# Reading a nanobody interface with a Photobacterium cytoplasmic protein

The target, a cytoplasmic protein from Photobacterium or one domain of it: MWTVDQLVEILSKNDQWKIEQTDQTIIIRNQDGVSAYLAIAGEQILVEAPLFPMAMVADIAKLNDMILRTHEMFPLTNISIHTVDGDDYYIAFGSLSSQSKQESIVIEVATLFVNVEGFLDMYQSLLIEA

The starting nanobody: EVQLLESGGGEVQPGGSLRLSCAASGFTSRLFYMSWYRQAPGKQREWVSEIYLDIYIKYAESVKGRFTISRDNAKNTLYLQMSSLRAEDTAVYYCAKKEVIYRDSYLYHWGQGTLVTVKP

Predicted starting complex, target first:
Amino acid sequence: MWTVDQLVEILSKNDQWKIEQTDQTIIIRNQDGVSAYLAIAGEQILVEAPLFPMAMVADIAKLNDMILRTHEMFPLTNISIHTVDGDDYYIAFGSLSSQSKQESIVIEVATLFVNVEGFLDMYQSLLIEA
Amino acid sequence: EVQLLESGGGEVQPGGSLRLSCAASGFTSRLFYMSWYRQAPGKQREWVSEIYLDIYIKYAESVKGRFTISRDNAKNTLYLQMSSLRAEDTAVYYCAKKEVIYRDSYLYHWGQGTLVTVKP
Repeated sequence: MWTVDQLVEILSKNDQWKIEQTDQTIIIRNQDGVSAYLAIAGEQILVEAPLFPMAMVADIAKLNDMILRTHEMFPLTNISIHTVDGDDYYIAFGSLSSQSKQESIVIEVATLFVNVEGFLDMYQSLLIEA
Repeated sequence: EVQLLESGGGEVQPGGSLRLSCAASGFTSRLFYMSWYRQAPGKQREWVSEIYLDIYIKYAESVKGRFTISRDNAKNTLYLQMSSLRAEDTAVYYCAKKEVIYRDSYLYHWGQGTLVTVKP
């Protein structure tokens, strides 16, 4: 339903965000300089923000169990693992239908930015200290 | 736009101490990898230390126990406290912000650098 150009237009209406477009990815930067990445993947819109690499995690099995038991406490945002340049990363993400209302897309992005902070606060105790 | 400005470099005797600062703007520093790199004359830039979320801190083996990375989030400033300095620590020191780009690679933002000279 939505094209990348249409999504850029929708997201640009929020004057608290800077919107950039690469080839197939929309970069959304908030006032703190944090980036979220939005892309159309078939029939869905994916909105993602990196949290931390798996290499930082002291006990991967314990963190994964904790995430699976707790991430739904944060509305509209989930956690997955993706590879970035050979490194596995924990990624905050939301997935919407490509036919979602404009308002839902804006709410998803705004909620993602809030939840990134919440996820970092909740899980940071399981990261490796130097 | 991201800007990083290093300061605090200078000349020091072996065994001495210096504190480097990196004033950051255009982002909130807690949520990003901040790091120090250094480049000695005729050598490649090498990683020195890294901090993320004020709790994940790493050091290169050559500086462990002598250097301490920290940051002041209220001032948005990254620090490197250097002690027990040696001649091999002579280098231009760079502050860096590492950003993860969606499913691709890292983007690094660099400061201009500040020179540290440890005189024999």

The site spanned strands and helices. The binder's CDR3 lay across the strands, meeting target Arg29, Tyr37, Glu48, His82, Val84 and Tyr89. CDR2 faced a largely hydrophobic helical patch formed by target Met56, Leu120, Gln124 and Leu127, while CDR1 reached target Asp32, Val34 and Glu117. All structures and affinities here are predictions, with no experimental measurements behind them.

Each variant was made from the baseline, the best design up to that point, and compared with it. All substitutions were in the binder.

## CDR3 and CDR1 along the strands

With p.Leu31Ile/p.Arg103Ala, predicted affinity fell. Binder Leu31 had rested against target Val34 and Glu117, while binder Arg103 had formed a salt bridge with target Glu48 and a hydrogen bond with target His82. Alanine can make neither bond, but the variant could not be placed reliably, and the effects of the two substitutions could not be separated.

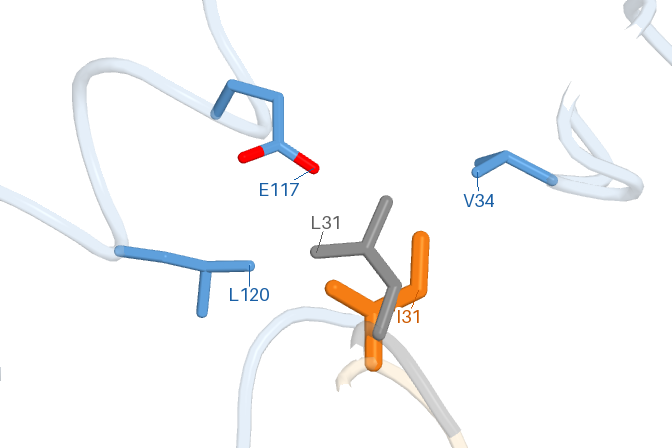
The p.Leu31Ile substitution, with the old side chain in gray, the new one in orange, and target Val34, Glu117 and Leu120 in blue. Throughout, dashed lines are the polar contacts of just the one model drawn; a bond that most other predictions lack is treated as absent in the text.

Predicted affinity was also lower for p.Tyr102Lys/p.Asp104Trp. The ring of binder Tyr102 had lain against target Thr25, Tyr37 and Glu48, and binder Asp104 had shared a backbone hydrogen bond with target Asp85. Losing the ring or adding bulk nearby may have unsettled CDR3, although the new geometry was uncertain.

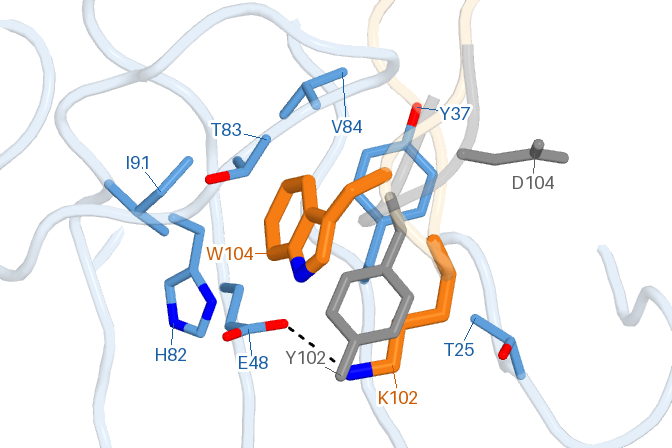
The p.Tyr102Lys/p.Asp104Trp pair near target Tyr37, Glu48, His82 and Val84.

The p.Val100Tyr/p.Ile101Val variant left predicted affinity about the same and was not kept. Binder Val100 had contacted target Pro50, Val84 and Tyr89 and made a backbone hydrogen bond to target Tyr37, whereas binder Ile101 had only grazed the surface. No dependable model showed how the larger tyrosine was accommodated.

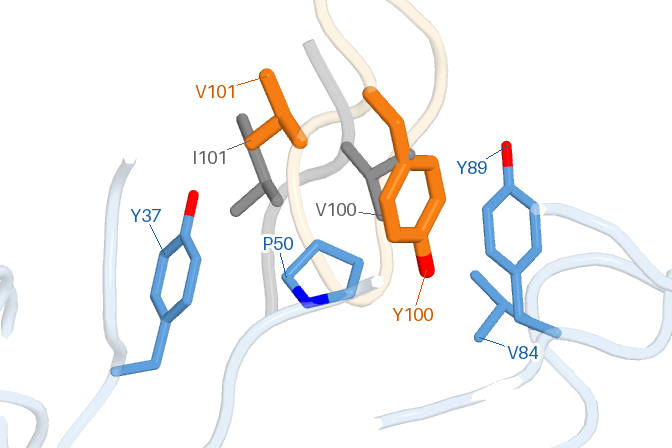
The p.Val100Tyr/p.Ile101Val pair with target Tyr37, Pro50, Val84 and Tyr89.

For p.Glu99Asp/p.Tyr102Phe/p.Ser105Val, predicted affinity was lower. Binder Glu99 had paired with target Arg29 and hydrogen-bonded to target Ser35, and binder Ser105 had touched target Asp85. Aspartate keeps the charge with less reach, phenylalanine lacks tyrosine's hydroxyl, and valine is nonpolar. With the binding arrangement unresolved, none could be singled out.

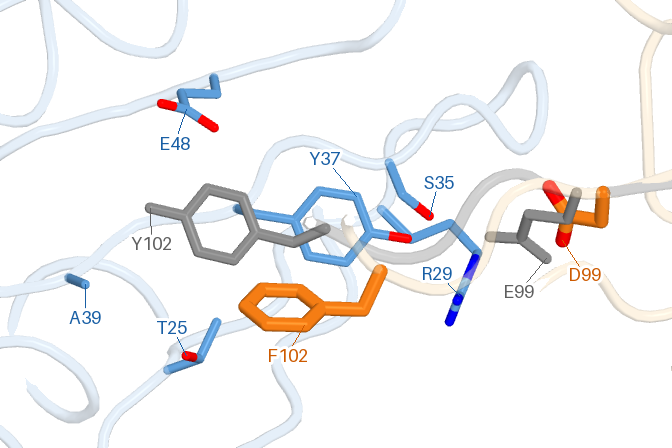
The p.Glu99Asp/p.Tyr102Phe substitutions beside target Arg29, Ser35, Tyr37 and Glu48.

Predicted affinity fell with p.Tyr102His/p.Arg103His. Both original side chains had met target Glu48. Histidine is smaller than either and mostly neutral, so it may have covered this patch less well, though its own contacts could not be established.

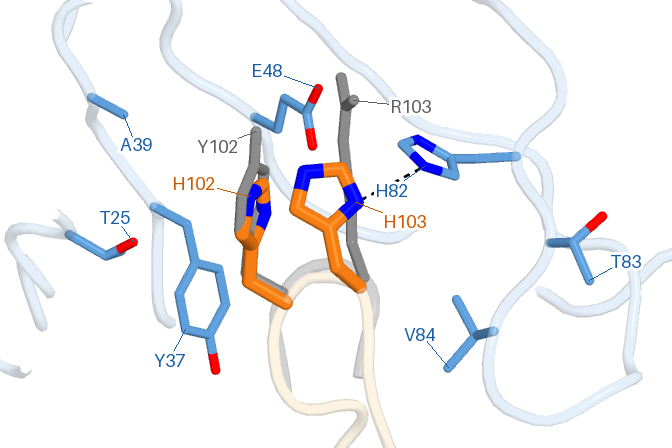
The p.Tyr102His/p.Arg103His pair near target Tyr37, Glu48 and His82.

The p.Val100Ile/p.Arg103Phe/p.Tyr106Val variant had lower predicted affinity. Binder Tyr106 had hydrogen-bonded to target Asp87 and leaned on target Tyr89. Its ring and hydroxyl were removed along with the arginine's charge, while binder position 100 grew. Any of these could have mattered, and no trustworthy placement emerged.

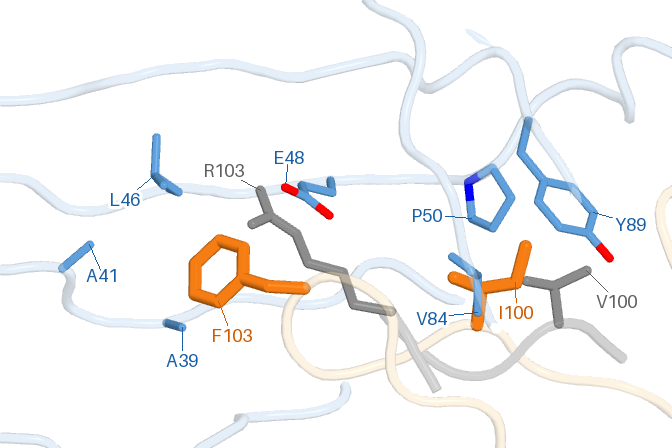
The p.Val100Ile/p.Arg103Phe substitutions with target Glu48, Pro50, Val84 and Tyr89.

With p.Ser29Leu/p.Ile101Val, predicted affinity rose sharply, and this variant replaced the starting design as the baseline. Direct contacts did not explain the gain: binder position 29 had no steady partner before or after, and binder Val101 only brushed target Tyr37.

Elsewhere, binder Tyr52 and Leu53 gained contact with target Leu127 and Gln124, respectively, while contacts from binder Leu31 to target Val34 and binder Tyr33 to target Pro53 were lost. Binder Asp54 also approached the like-charged target Asp121. These shifts suggested that the loops had settled differently.

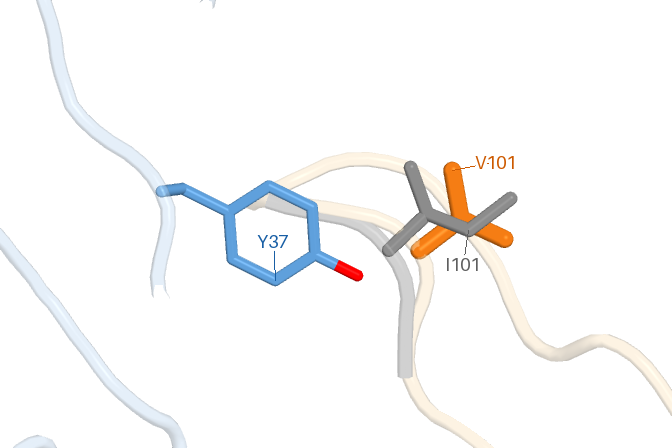
The p.Ile101Val substitution beside target Tyr37.

## The helical patch and the neighboring CDR3 contacts

Predicted affinity was far lower for p.Tyr33Arg/p.Tyr52Glu. Both binder tyrosines had covered target Met56, and Tyr52 had also reached target Leu127 and hydrogen-bonded to the backbone of target Leu51. The new complex was poorly defined, but charged groups are costly to strip of water and probably suited this hydrophobic patch badly.

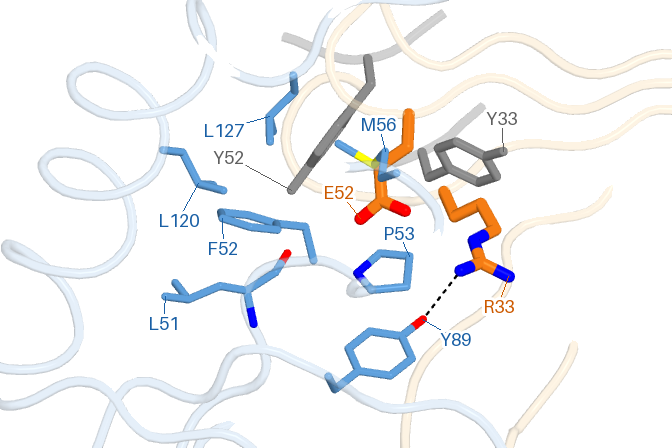
The p.Tyr33Arg/p.Tyr52Glu pair near target Leu51, Met56, Leu120 and Leu127.

The p.Tyr52Phe/p.Ser105Gly variant had higher predicted affinity and became the baseline. Binder Phe52 gave up the hydrogen bond to target Leu51 and nestled among target Met56, Leu120 and Leu127. Binder Gly105 largely withdrew from target Asp85, and binder Tyr106 gained contact with target Val84. A fully nonpolar ring may have fitted the helical patch better, although glycine's flexibility could also have contributed.

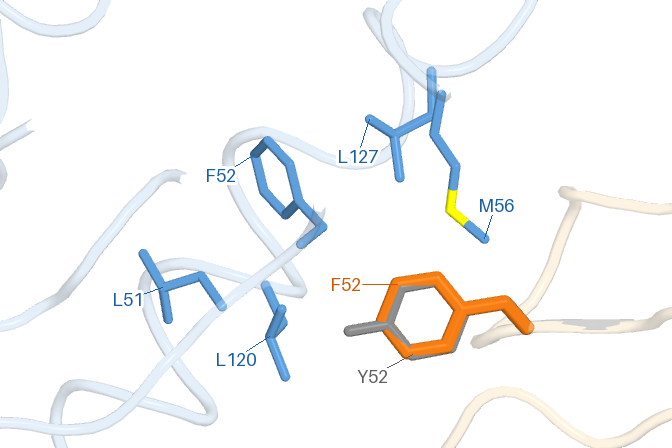
The p.Tyr52Phe substitution among target Leu51, Met56, Leu120 and Leu127.

Predicted affinity rose with p.Tyr33Leu/p.Ile55Trp/p.Arg103Thr, and all three substitutions were carried forward. Binder Leu33 still touched target Met56, and binder Trp55 offered a broader surface to the same partners as isoleucine, target Gln124, Ser125 and Ile128.

Binder Thr103 lost the arginine's bonds to target Glu48 and His82, but binder Tyr102 now hydrogen-bonded to both. It also took over contact with target Val84 from binder Val100 and Tyr106. This handover may explain why losing a salt bridge was affordable here.

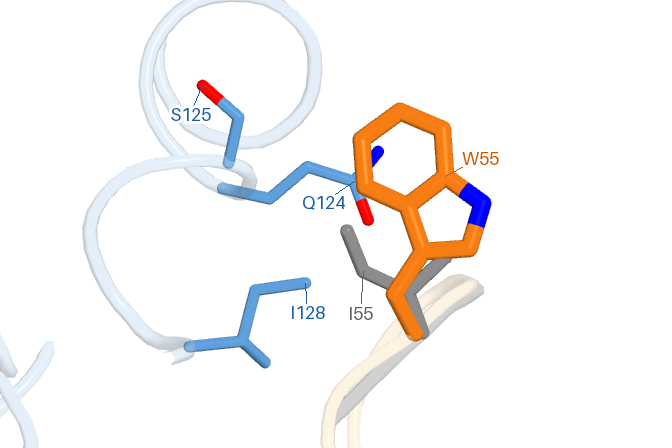
The p.Ile55Trp substitution against target Gln124, Ser125 and Ile128.

## Across the strands and helices

For p.Tyr102Phe/p.Gly105Ser, predicted affinity was essentially unchanged, so the baseline stayed. Binder Phe102 lost the hydrogen bonds to target Glu48 and His82 but added contact with target Pro50 and Ile91. Binder Ser105 met target Asp85 again, while binder Tyr106 let go of target Tyr89. New packing may have offset the lost bonds.

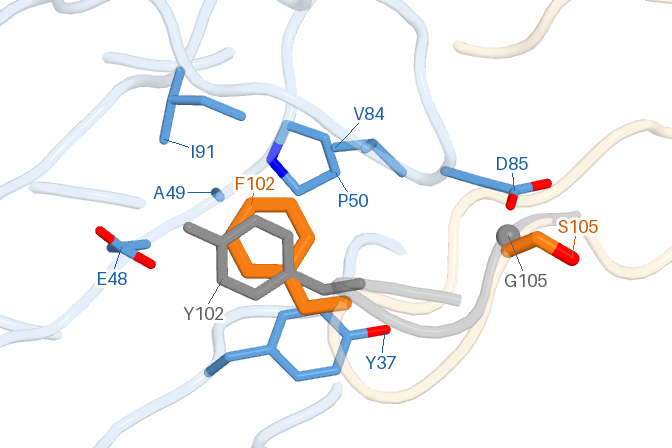
The p.Tyr102Phe/p.Gly105Ser pair with target Tyr37, Glu48, Pro50, Asp85 and Ile91.

Predicted affinity fell steeply with p.Leu33Val/p.Leu53Thr/p.Asp54Pro. Binder Val33 scarcely reached target Met56, binder Thr53 lost target Leu120, and binder Pro54 lost the hydrogen bonding to target Gln124. Shorter side chains and proline's constrained backbone probably loosened the fit to the helices. New contacts from binder Phe52 to the target's own Phe52 and Leu120 did not compensate.

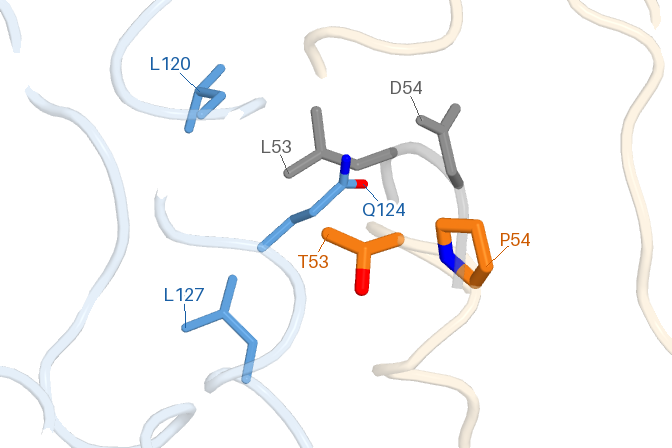
The p.Leu53Thr/p.Asp54Pro substitutions beside target Leu120, Gln124 and Leu127.

The p.Leu31Asn/p.Phe52Tyr/p.Tyr102Phe variant had much lower predicted affinity. Binder Leu31 had lain against target Asp32 and Glu117, and binder Phe52 against target Met56 and Leu127. Because binder Phe102 had been tolerated earlier, added polarity at the other two positions was the likelier cause, though no reliable structure supported that inference.

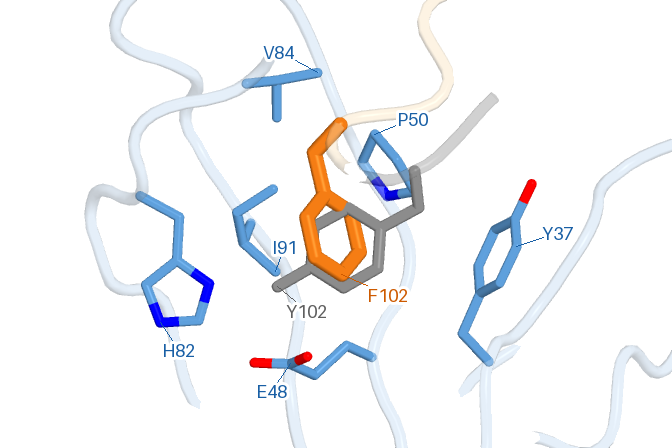
The p.Tyr102Phe substitution, overlaid on the baseline's pose, with target Tyr37, Glu48, His82 and Val84.

With p.Leu53His/p.Tyr56Ile/p.Glu99Tyr, predicted affinity fell by a wide margin. Binder Leu53 had contacted target Leu120 and Gln124, binder Tyr56 had covered target Met56 and Leu127, and binder Glu99 had paired with target Arg29. Disturbed packing and the missing negative charge were both plausible causes, but the variant's position on the target remained unclear.

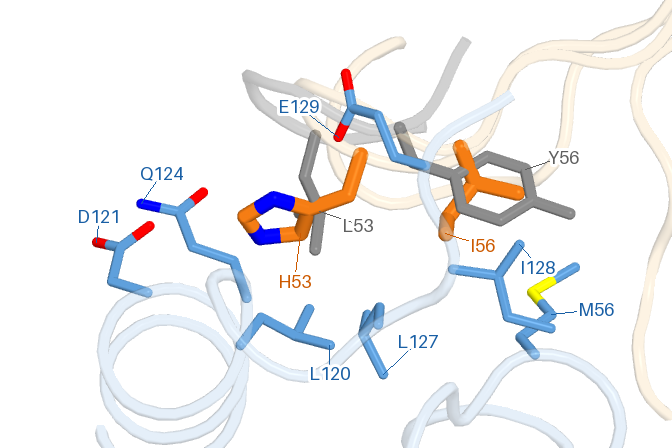
The p.Leu53His/p.Tyr56Ile substitutions near target Met56, Leu120, Gln124 and Leu127.

Predicted affinity held roughly level with p.Val100Tyr/p.Tyr102Phe, which was not adopted. Binder Tyr100 kept target Tyr89, exchanged target Pro50 for Pro53, and lost the backbone hydrogen bond to target Tyr37. Binder Tyr106 lost its hydrogen bonds too. Binder Phe102 again reached target Pro50 and Ile91, perhaps balancing these losses.

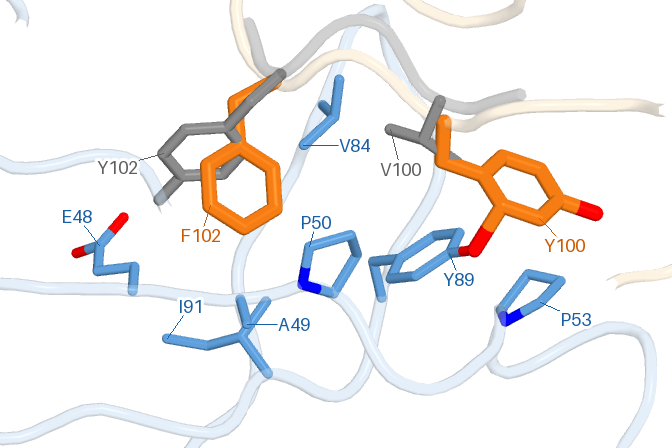
The p.Val100Tyr/p.Tyr102Phe pair with target Pro50, Pro53, Tyr89 and Ile91.

For p.Leu33Tyr/p.Tyr102Pro, predicted affinity was far lower. Binder Tyr33 touched target Met56 as in earlier baselines, which made proline the stronger suspect. Binder Pro102 contacted target Tyr37 and Pro50 but no longer engaged target Glu48, His82 or Val84. Binder Val100 and Val101 gained some packing, but Val100 lost its backbone hydrogen bond to target Tyr37, consistent with a distorted loop.

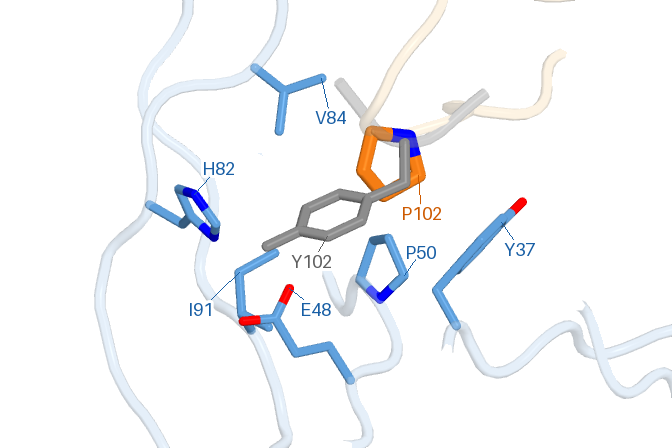
The p.Tyr102Pro substitution among target Tyr37, Glu48, Pro50, His82 and Val84.

The p.Trp55Arg/p.Val100Leu/p.Tyr102Phe variant had about the same predicted affinity, leaving the baseline in place. Binder Arg55 retained only target Ile128, and binder Leu100 only target Tyr89, while binder Phe102 again traded hydrogen bonds for nonpolar contact. The contacts did not fully explain why these losses cost so little.

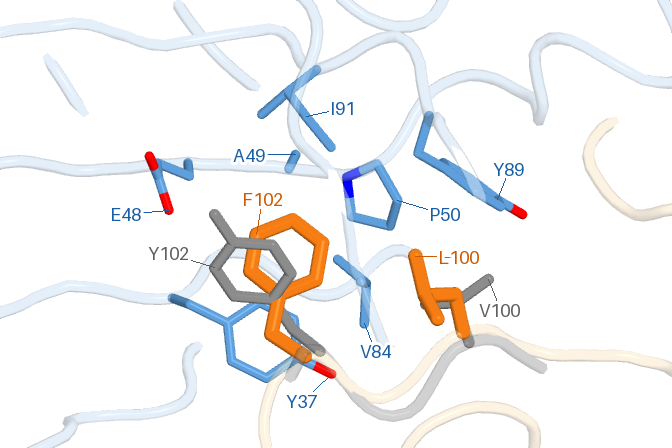
The p.Val100Leu/p.Tyr102Phe substitutions near target Tyr37, Pro50, Tyr89 and Ile91.

## The whole interface

The best design overall carried p.Ser29Leu/p.Tyr33Leu/p.Tyr52Phe/p.Ile55Trp/p.Ile101Val/p.Arg103Thr/p.Ser105Gly. Its interface was modelled with confidence, and its predicted affinity was far higher than that of the starting nanobody.

Its sequence: EVQLLESGGGEVQPGGSLRLSCAASGFTLRLFLMSWYRQAPGKQREWVSEIFLDWYIKYAESVKGRFTISRDNAKNTLYLQMSSLRAEDTAVYYCAKKEVVYTDGYLYHWGQGTLVTVKP

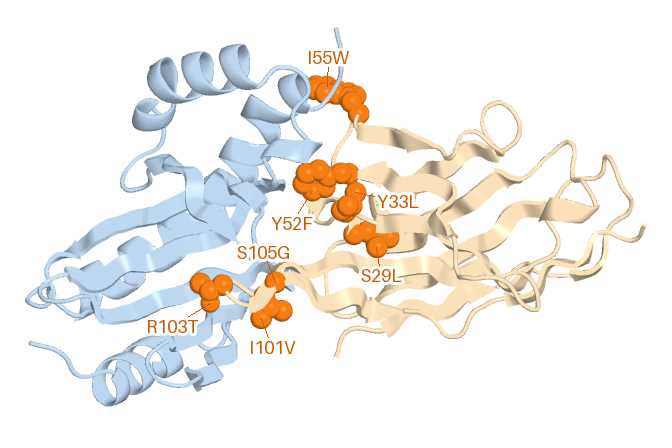
The whole final complex, with the target in pale blue, the binder in pale orange, and side chains that differ from the start as orange spheres.

Because substitutions always came in groups, preferences at single positions remain inferences. On the helices, the predictions favored sizeable hydrophobic side chains: binder Leu33, Phe52, Leu53 and Tyr56 over target Met56, Leu120 and Leu127. Beside them, binder Asp54 supplied hydrogen bonds to target Gln124, and Trp55 added packing, although arginine was tolerated there. In CDR1, binder Thr28 bonded to target Asp32, binder Arg30 paired with target Asp121, and binder Leu31 and Phe32 supplied nonpolar contact. Binder Leu29 and Val101 were favored together despite hardly meeting the target.

On the strands, the predictions favored binder Glu99 opposite target Arg29, an aromatic ring at binder position 102 against target Tyr37 and Glu48, and binder Tyr106 beside target Asp87 and Tyr89. Binder position 100 accepted valine, leucine or tyrosine, and positions 103 and 105 could be small.

The predictions argued against charges facing target Met56, shorter or more polar replacements for the binder's contacting leucines, and proline at binder position 54 or 102. They also favored keeping a long acidic side chain for target Arg29 and a tyrosine or phenylalanine against target Tyr37.